# Shaping a minibinder for a bacterial HxlR-type protein

A tyrosine sits near the end of a helix in this target, offering a broad ring to lean against and a hydroxyl group for hydrogen bonding. It belongs to a bacterial HTH hxlR-type domain-containing protein, and the starting design against it was a helical minibinder of 66 residues.

Target sequence: MSDPRLAEPKFPKIACVEDVEDAISILEGRWKMLIVAHLYGEPVLRFSELRRAIPQVSQKMLIQQLRGLEDDGVVMRTIYPQVPPKVEYQLTELGRGLGPVFLALLDWAQLRRASLGEGDVAEDESPGLQN

Starting binder: SREEIVLERKAFVKMLIRYLIEKAGPGNKEVQRLARELERMAKNTDDPEELGDIILELMALIKQFQ

Backbone model:
Amino acid sequence: MSDPRLAEPKFPKIACVEDVEDAISILEGRWKMLIVAHLYGEPVLRFSELRRAIPQVSQKMLIQQLRGLEDDGVVMRTIYPQVPPKVEYQLTELGRGLGPVFLALLDWAQLRRASLGEGDVAEDESPGLQN
Amino acid sequence: SREEIVLERKAFVKMLIRYLIEKAGPGNKEVQRLARELERMAKNTDDPEELGDIILELMALIKQFQ
């Protein structure tokens, strides 16, 4: 009879929709995307530097967003035990993998804008036949 | 708001510049010179359209190093 090892699936395991939903939820919200973008562009930042880079986020909200990204494995926090303590943030290897994801989303958004079906916001601002 | 858009696009410029340099390799001095120029342009403008054009240029450059 056949080798027992042939009982395993013959195609890659993937959850498809759930995997994509998980990825989207990790970056959901304006602040998480901005934090990732900043840490991608500037490899190590202190909390105060992130605050200055995103001045419209409250300190409480920034802490919450960084904690969430840390829990999701995207960001790591390093605490240097000095006086006062130095706290630095970096993207993890997983977090740096979001660079290509951001680029792909930007590319797709550009294709969408070029599409006449979406670019036909013209029905809102077109001369003549619209309001 | 306009101010939020400017800050967002500047963050994306910085991210894309780092990504471009990584894709092109540390020895590609032409890319490094171009990246420095684009970064300087982005720092010196608060025009969302100009920042958008810089982002589009960065995206195009990155594709050359697929």

Every structure here was modelled, and every effect on binding was computed from those models rather than measured. A script chose the substitutions, always applying them to the running best. Substituted residues belong to the binder, and their contact partners to the target.

## Variant 1

Glu8 to Arg, Ala11 to Ser and Phe12 to Ser altered the binder's first helix. Glu8 had paired with target Arg30 and touched Leu34, Ala11 had met His38, and Phe12 had covered Ala37, Phe102 and Leu106.

The variant was predicted to bind much more weakly. Ser11 hydrogen-bonded to His38 and Arg8 to the Arg30 backbone, but the two arginines brought like charges together, and Ser12 only grazed Phe102. Repulsion and lost hydrophobic contact probably outweighed the gains.

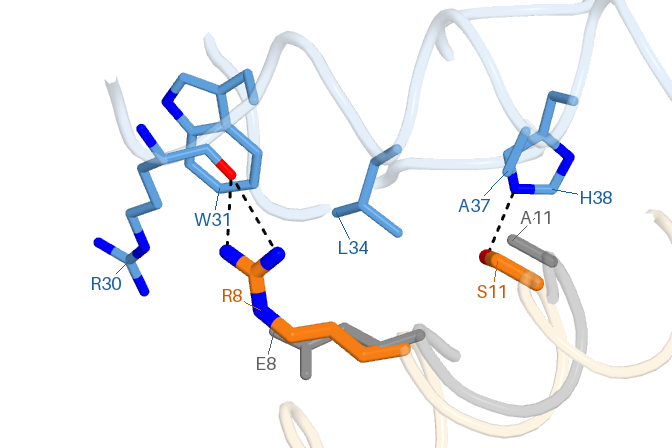
Glu8 to Arg and Ala11 to Ser near target Arg30, Leu34 and His38, with old side chains gray, new ones orange and target residues blue. Dashes in these pictures mark polar contacts in a single prediction; a bond that most other predictions lack is treated as absent in the text.

## Variant 2

Met15 to Phe came with Met59 to Arg. Met15 had rested against target Ala37, Tyr40 and Phe102, and Met59, in the third helix, against Leu103, Leu106 and Asp107.

Together they were predicted to be harmful. Phe15 additionally reached Gly99 and Leu103, while Arg59 formed a salt bridge with Asp107 but left Leu103. Binder Leu56 also lost Gln110. These mixed changes do not clearly explain the result.

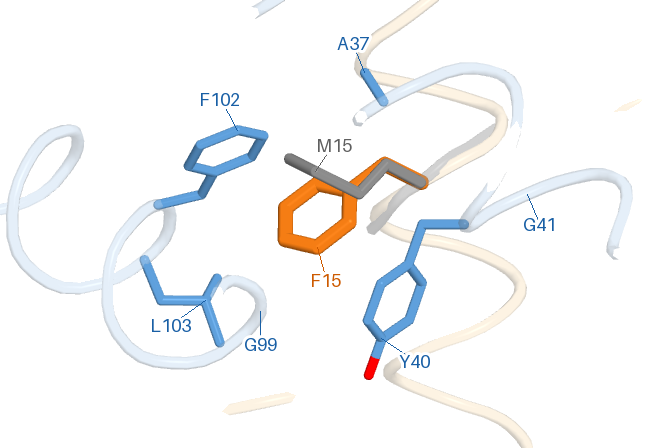
Met15 to Phe among target Ala37, Tyr40, Phe102 and Leu103.

## Variant 3

Next came Glu4 to Ile, Arg18 to Asn and Met59 to Glu. Glu4 had touched target Gln56, Arg18 had lain against Tyr40 and Pro43, and Met59 against Leu103, Leu106 and Asp107.

Predicted binding was far weaker. Ile4 kept Gln56, and Asn18 kept Tyr40 while hydrogen-bonding to Arg96, but binder Phe12 lost Phe102. Glu59 placed one negative charge beside another, Asp107, a likely contributor.

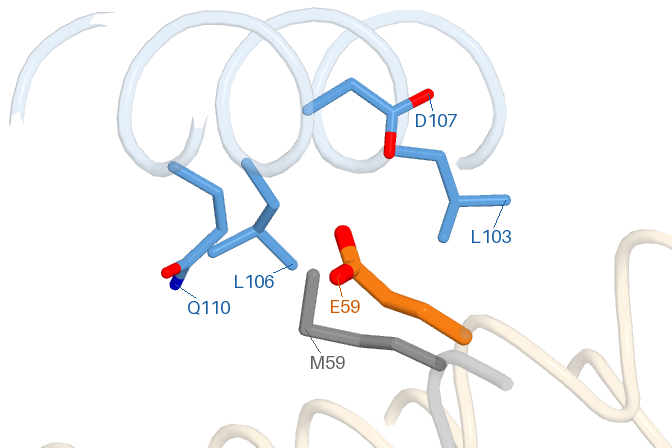
Met59 to Glu beside target Leu103, Leu106 and Asp107.

## Variant 4

This variant combined Leu7 to Met, Lys14 to Ser and Met15 to Phe. Leu7 had touched target Pro55, Lys14 had paired with Glu42, and Met15 had contacted Ala37, Tyr40 and Phe102.

It was predicted to bind more tightly and became the running best. Flexible Met7 reached Trp31, Leu34, Ile54, Pro55 and Gln56, while Phe15 added Gly99, Leu103 and Leu106. Fuller hydrophobic packing plausibly outweighed the salt bridge lost at position 14.

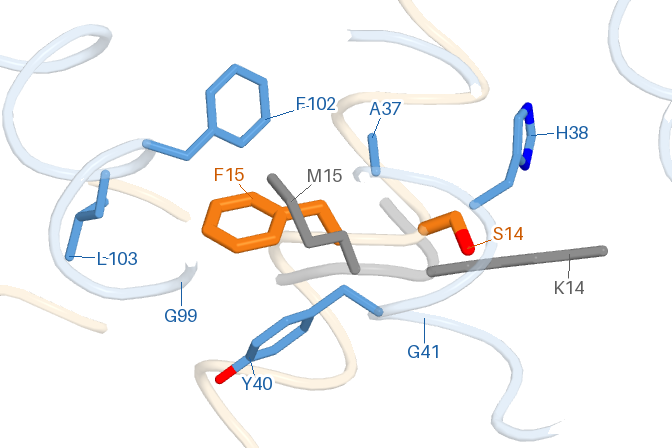
Met15 to Phe and Lys14 to Ser near target His38, Tyr40 and Phe102.

## Variant 5

Ser14 to Tyr and Leu16 to Trp accompanied Tyr19 to Ile. Ser14 had skimmed the target around His38, and Leu16 had brushed Leu103 and Leu106. Tyr19 had nestled against Tyr40, Gly99, Pro100 and Leu103.

The set was predicted to be very harmful. No reliable binding arrangement emerged, so explanations are tentative: the large new rings may have crowded the interface, or the ring at position 19 may have been missed.

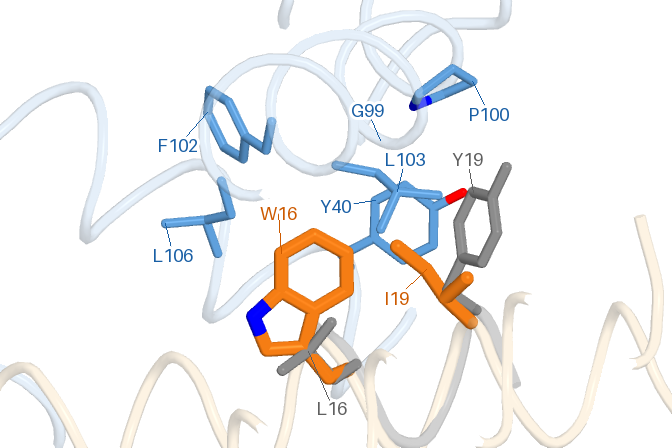
Tyr19 to Ile and Leu16 to Trp with target Tyr40, Pro100, Leu103 and Leu106.

## Variant 6

Phe15 to Leu was paired with Arg18 to Ser. Phe15 had spanned the target from Ala37 and Tyr40 across to Leu106, and Arg18 had touched Tyr40 and hydrogen-bonded to the Gly41 backbone.

This design was expected to bind much more weakly. Ser18 found the Tyr40 backbone, but Leu15 fell short of Gly99, Leu103 and Leu106, suggesting that a smaller hydrophobic side chain underfilled the space.

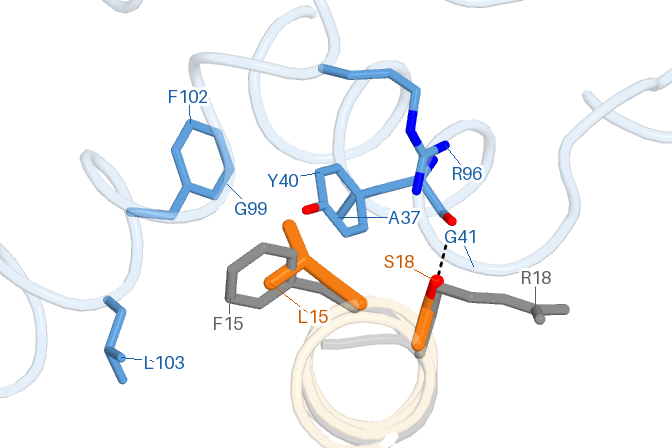
Phe15 to Leu and Arg18 to Ser around target Tyr40, Gly41 and Phe102.

## Variant 7

Ala11 to Ser joined Phe15 to Arg. Ala11 had sat against target Leu34 and His38, and Phe15 in the patch around Tyr40 and Phe102.

The prediction was for far weaker binding. The binder adopted a different pose, with Ser11 making no lasting contact and Arg15 hydrogen-bonding to the Pro81 backbone. Burying a charge in the original hydrophobic patch was probably unfavorable.

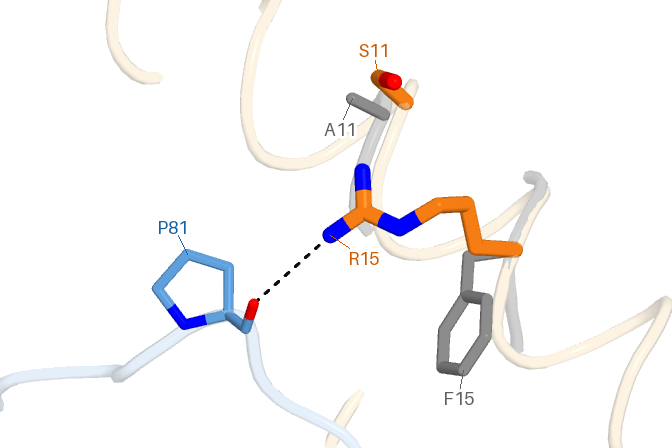
Phe15 to Arg and Ala11 to Ser with target Pro81, the earlier binder superimposed on this variant's pose.

## Variant 8

The substitutions were Met7 to Gly, Ala11 to Leu and Leu16 to Met. Met7 had occupied the target surface around Trp31 and Ile54, Ala11 had met Leu34 and His38, and Leu16 had brushed Leu103 and Leu106.

They were predicted to be strongly harmful. Leu11 added Ala37 and Met16 settled against Leu103 and Leu106, but Gly7 held nothing, and binder Glu4 lost Arg30 and Gln56. Glycine, which lacks a side chain and destabilizes helices, probably loosened this end.

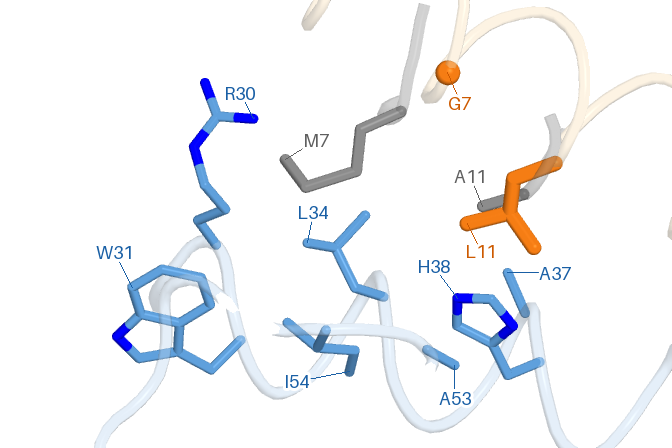
Met7 to Gly and Ala11 to Leu facing target Trp31, Leu34, His38 and Ile54.

## Variant 9

Phe12 to Ile came with Lys23 to Gln. Phe12 had touched target Phe102 and Leu106, whereas Lys23 had no regular partner.

The pair was predicted to be helpful and was carried forward. Ile12 kept only Leu106, and Gln23 stayed off the interface. The contacts do not explain the gain, though position 12 apparently did not need an aromatic ring.

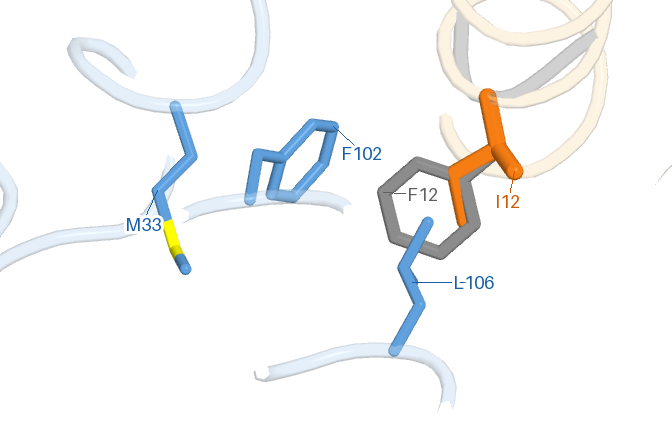
Phe12 to Ile near target Met33, Phe102 and Leu106.

## Variant 10

Ile5 to Leu was combined with Met59 to Arg. Ile5 had no stable contact, while Met59 had leaned on target Leu106 and Asp107.

The changes were predicted to be harmless but offered no clear gain, so the running best stayed. Leu5 remained uninvolved, and Arg59 paired with Asp107 and touched Gln110, perhaps offsetting its departure from Leu106.

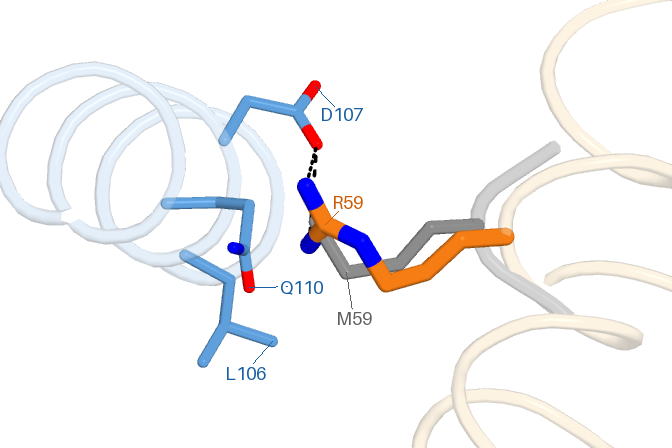
Met59 to Arg beside target Leu106, Asp107 and Gln110.

## Variant 11

Ile5 to Ser, Glu39 to Lys and Leu61 to Arg changed all three binder helices. Ile5 and Leu61 had no consistent partners, and Glu39 had sat near target Glu42.

Predicted to bind more tightly, this became the running best. Lys39 replaced a pairing of like charges with a salt bridge to Glu42, the likeliest explanation, although it was not tested alone. Ser5 and Arg61 stayed off the interface, while binder Glu4 gained packing against Arg30 and Met59 against Gln110.

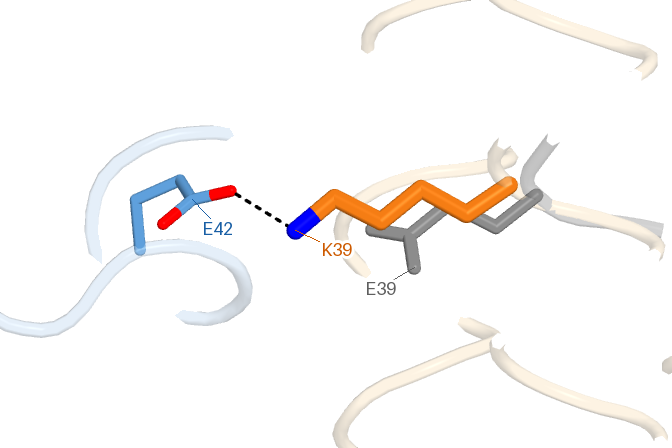
Glu39 to Lys opposite target Glu42.

## Variant 12

Glu8 to Ile, Ser14 to Val and Arg18 to Gln followed. Glu8 had paired with target Arg30 and touched Leu34, Ser14 had skimmed His38 and its neighbors, and Arg18 had rested on Tyr40 and Gly41.

Modelled binding weakened sharply. Ile8 kept Leu34, Val14 pressed on His38 and Gly41, and Gln18 retained the arginine's partners. Losing the salt bridge from position 8 probably mattered, and binder Ala11 also slipped off Leu34.

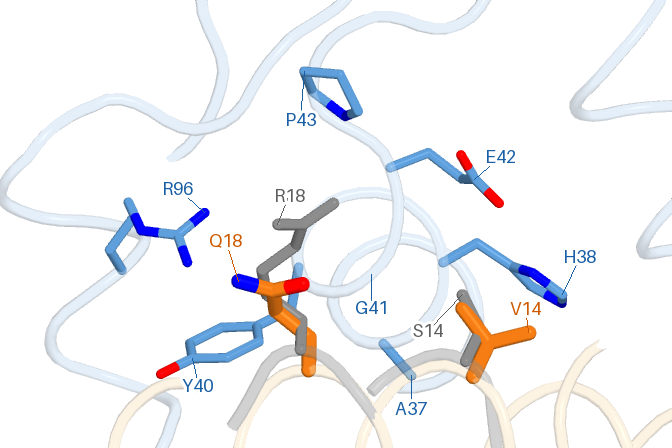
Arg18 to Gln and Ser14 to Val near target His38, Tyr40 and Gly41.

## Variant 13

This variant carried Glu4 to Phe, Met7 to Tyr and Ala11 to Leu. Glu4 had paired with target Arg30, Met7 had filled the space around Trp31 and Ile54, and Ala11 had touched Leu34 and His38.

It was predicted to bind far more weakly. Phe4 merely grazed Leu106, Tyr7 hydrogen-bonded to His38 and the Ala53 backbone, and Leu11 added Ala37. Neither position 4 nor binder Glu8 paired with Arg30 any longer, suggesting that the added bulk displaced the helix.

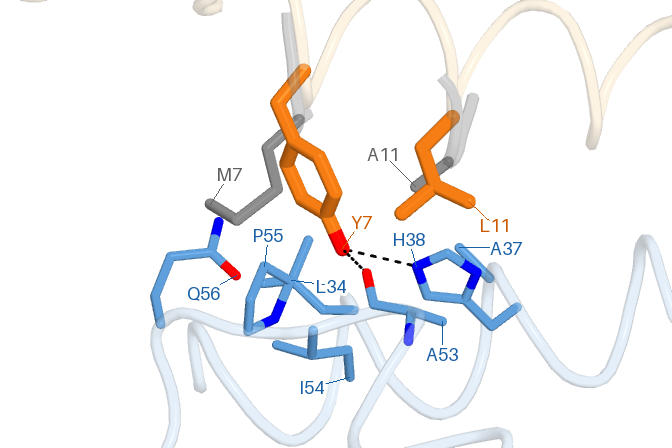
Met7 to Tyr and Ala11 to Leu among target Leu34, His38 and Ala53.

## Variant 14

Glu4 to Leu and Leu16 to Val accompanied Met59 to Arg. Glu4 had engaged target Arg30 and Gln56, Leu16 had brushed Leu103 and Leu106, and Met59 had contacted Leu106, Asp107 and Gln110.

The combination was predicted to be harmful. Leu4 kept only Gln56, Val16 lost touch, and Arg59 met Leu103 and paired with Asp107. Since variant 10 tolerated Arg59, the missing Arg30 salt bridge is a reasonable suspect.

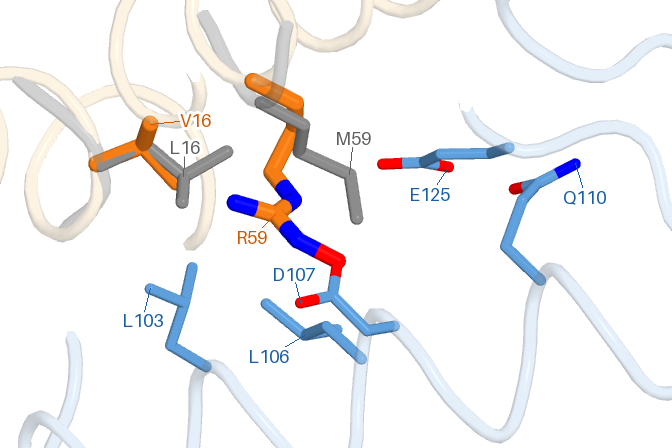
Met59 to Arg and Leu16 to Val near target Leu103, Leu106 and Asp107.

## Variant 15

Glu22 to Gly came with Leu56 to Val and Ile62 to Thr. Glu22 had hydrogen-bonded to target Tyr40 and formed a salt bridge with Arg96. Leu56 had lightly touched Gln110, as Ile62 had Leu103.

Weaker binding was predicted. Gly22 and Val56 made no lasting contacts, while Thr62 still grazed Leu103. Losing the glutamate's polar interactions seems the most likely cause.

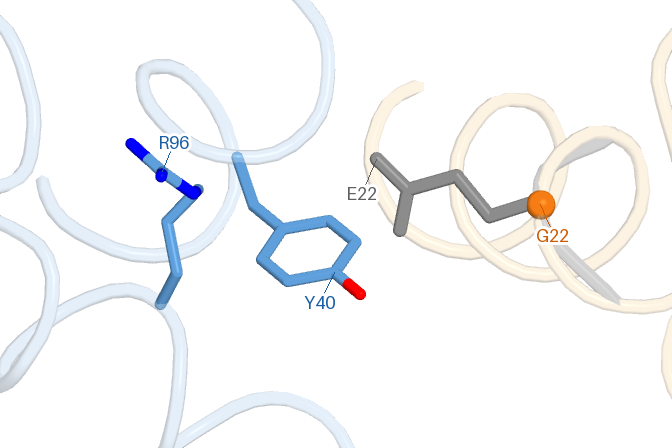
Glu22 to Gly beside target Tyr40 and Arg96.

## Variant 16

Met7 to Asp joined Leu56 to Ser and Ile62 to Ala. Met7 had lain among target Trp31, Leu34, Ile54, Pro55 and Gln56, while Leu56 had skimmed Gln110 and Ile62 had skimmed Leu103.

This variant was predicted to bind more weakly. Ser56 still brushed Gln110 and Ala62 settled against Leu103, but Asp7 retained only Pro55. A short, charged side chain was probably a poor match for that largely nonpolar surface.

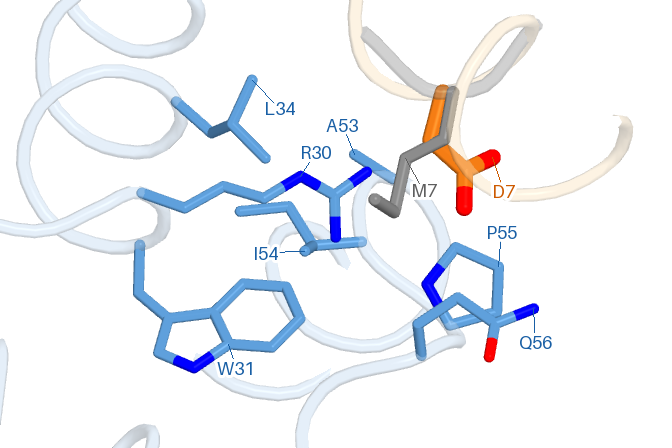
Met7 to Asp facing target Trp31, Leu34, Ile54 and Pro55.

## What this target wants

The best design was variant 11, which also inherited the substitutions of variants 4 and 9. It was predicted to bind far more tightly than the starting design, with a confidently modelled interface.

Final binder: SREESVMERKAIVSFLIRYLIEQAGPGNKEVQRLARELKRMAKNTDDPEELGDIILELMARIKQFQ

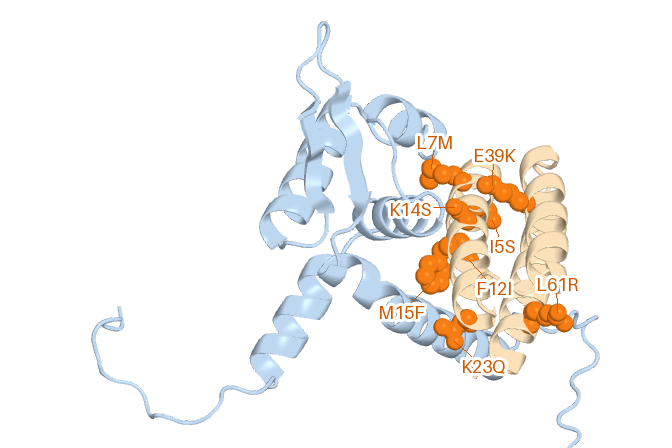
The final complex, with the target pale blue, the binder pale orange and side chains that differ from the start as orange spheres.

The predictions favor a hydrophobic strip along the binder's first helix: flexible Met7 near target Trp31 and Ile54, small Ala11 against His38, nonpolar Ile12 on Leu106, and aromatic Phe15 and Tyr19 between Tyr40 and Leu103. Binder Met59 extends the contact, although arginine was tolerated there in one setting.

Around that strip, they favor complementary charges: binder Glu4 and Glu8 facing target Arg30, Glu22 facing Arg96, and Lys39 facing Glu42. Because substitutions always came in groups, these preferences are inferences. The models argue against like charges beside target Arg30 or Asp107, against shrinking or charging binder positions 7 and 15, and against adding several bulky side chains to the first helix at once.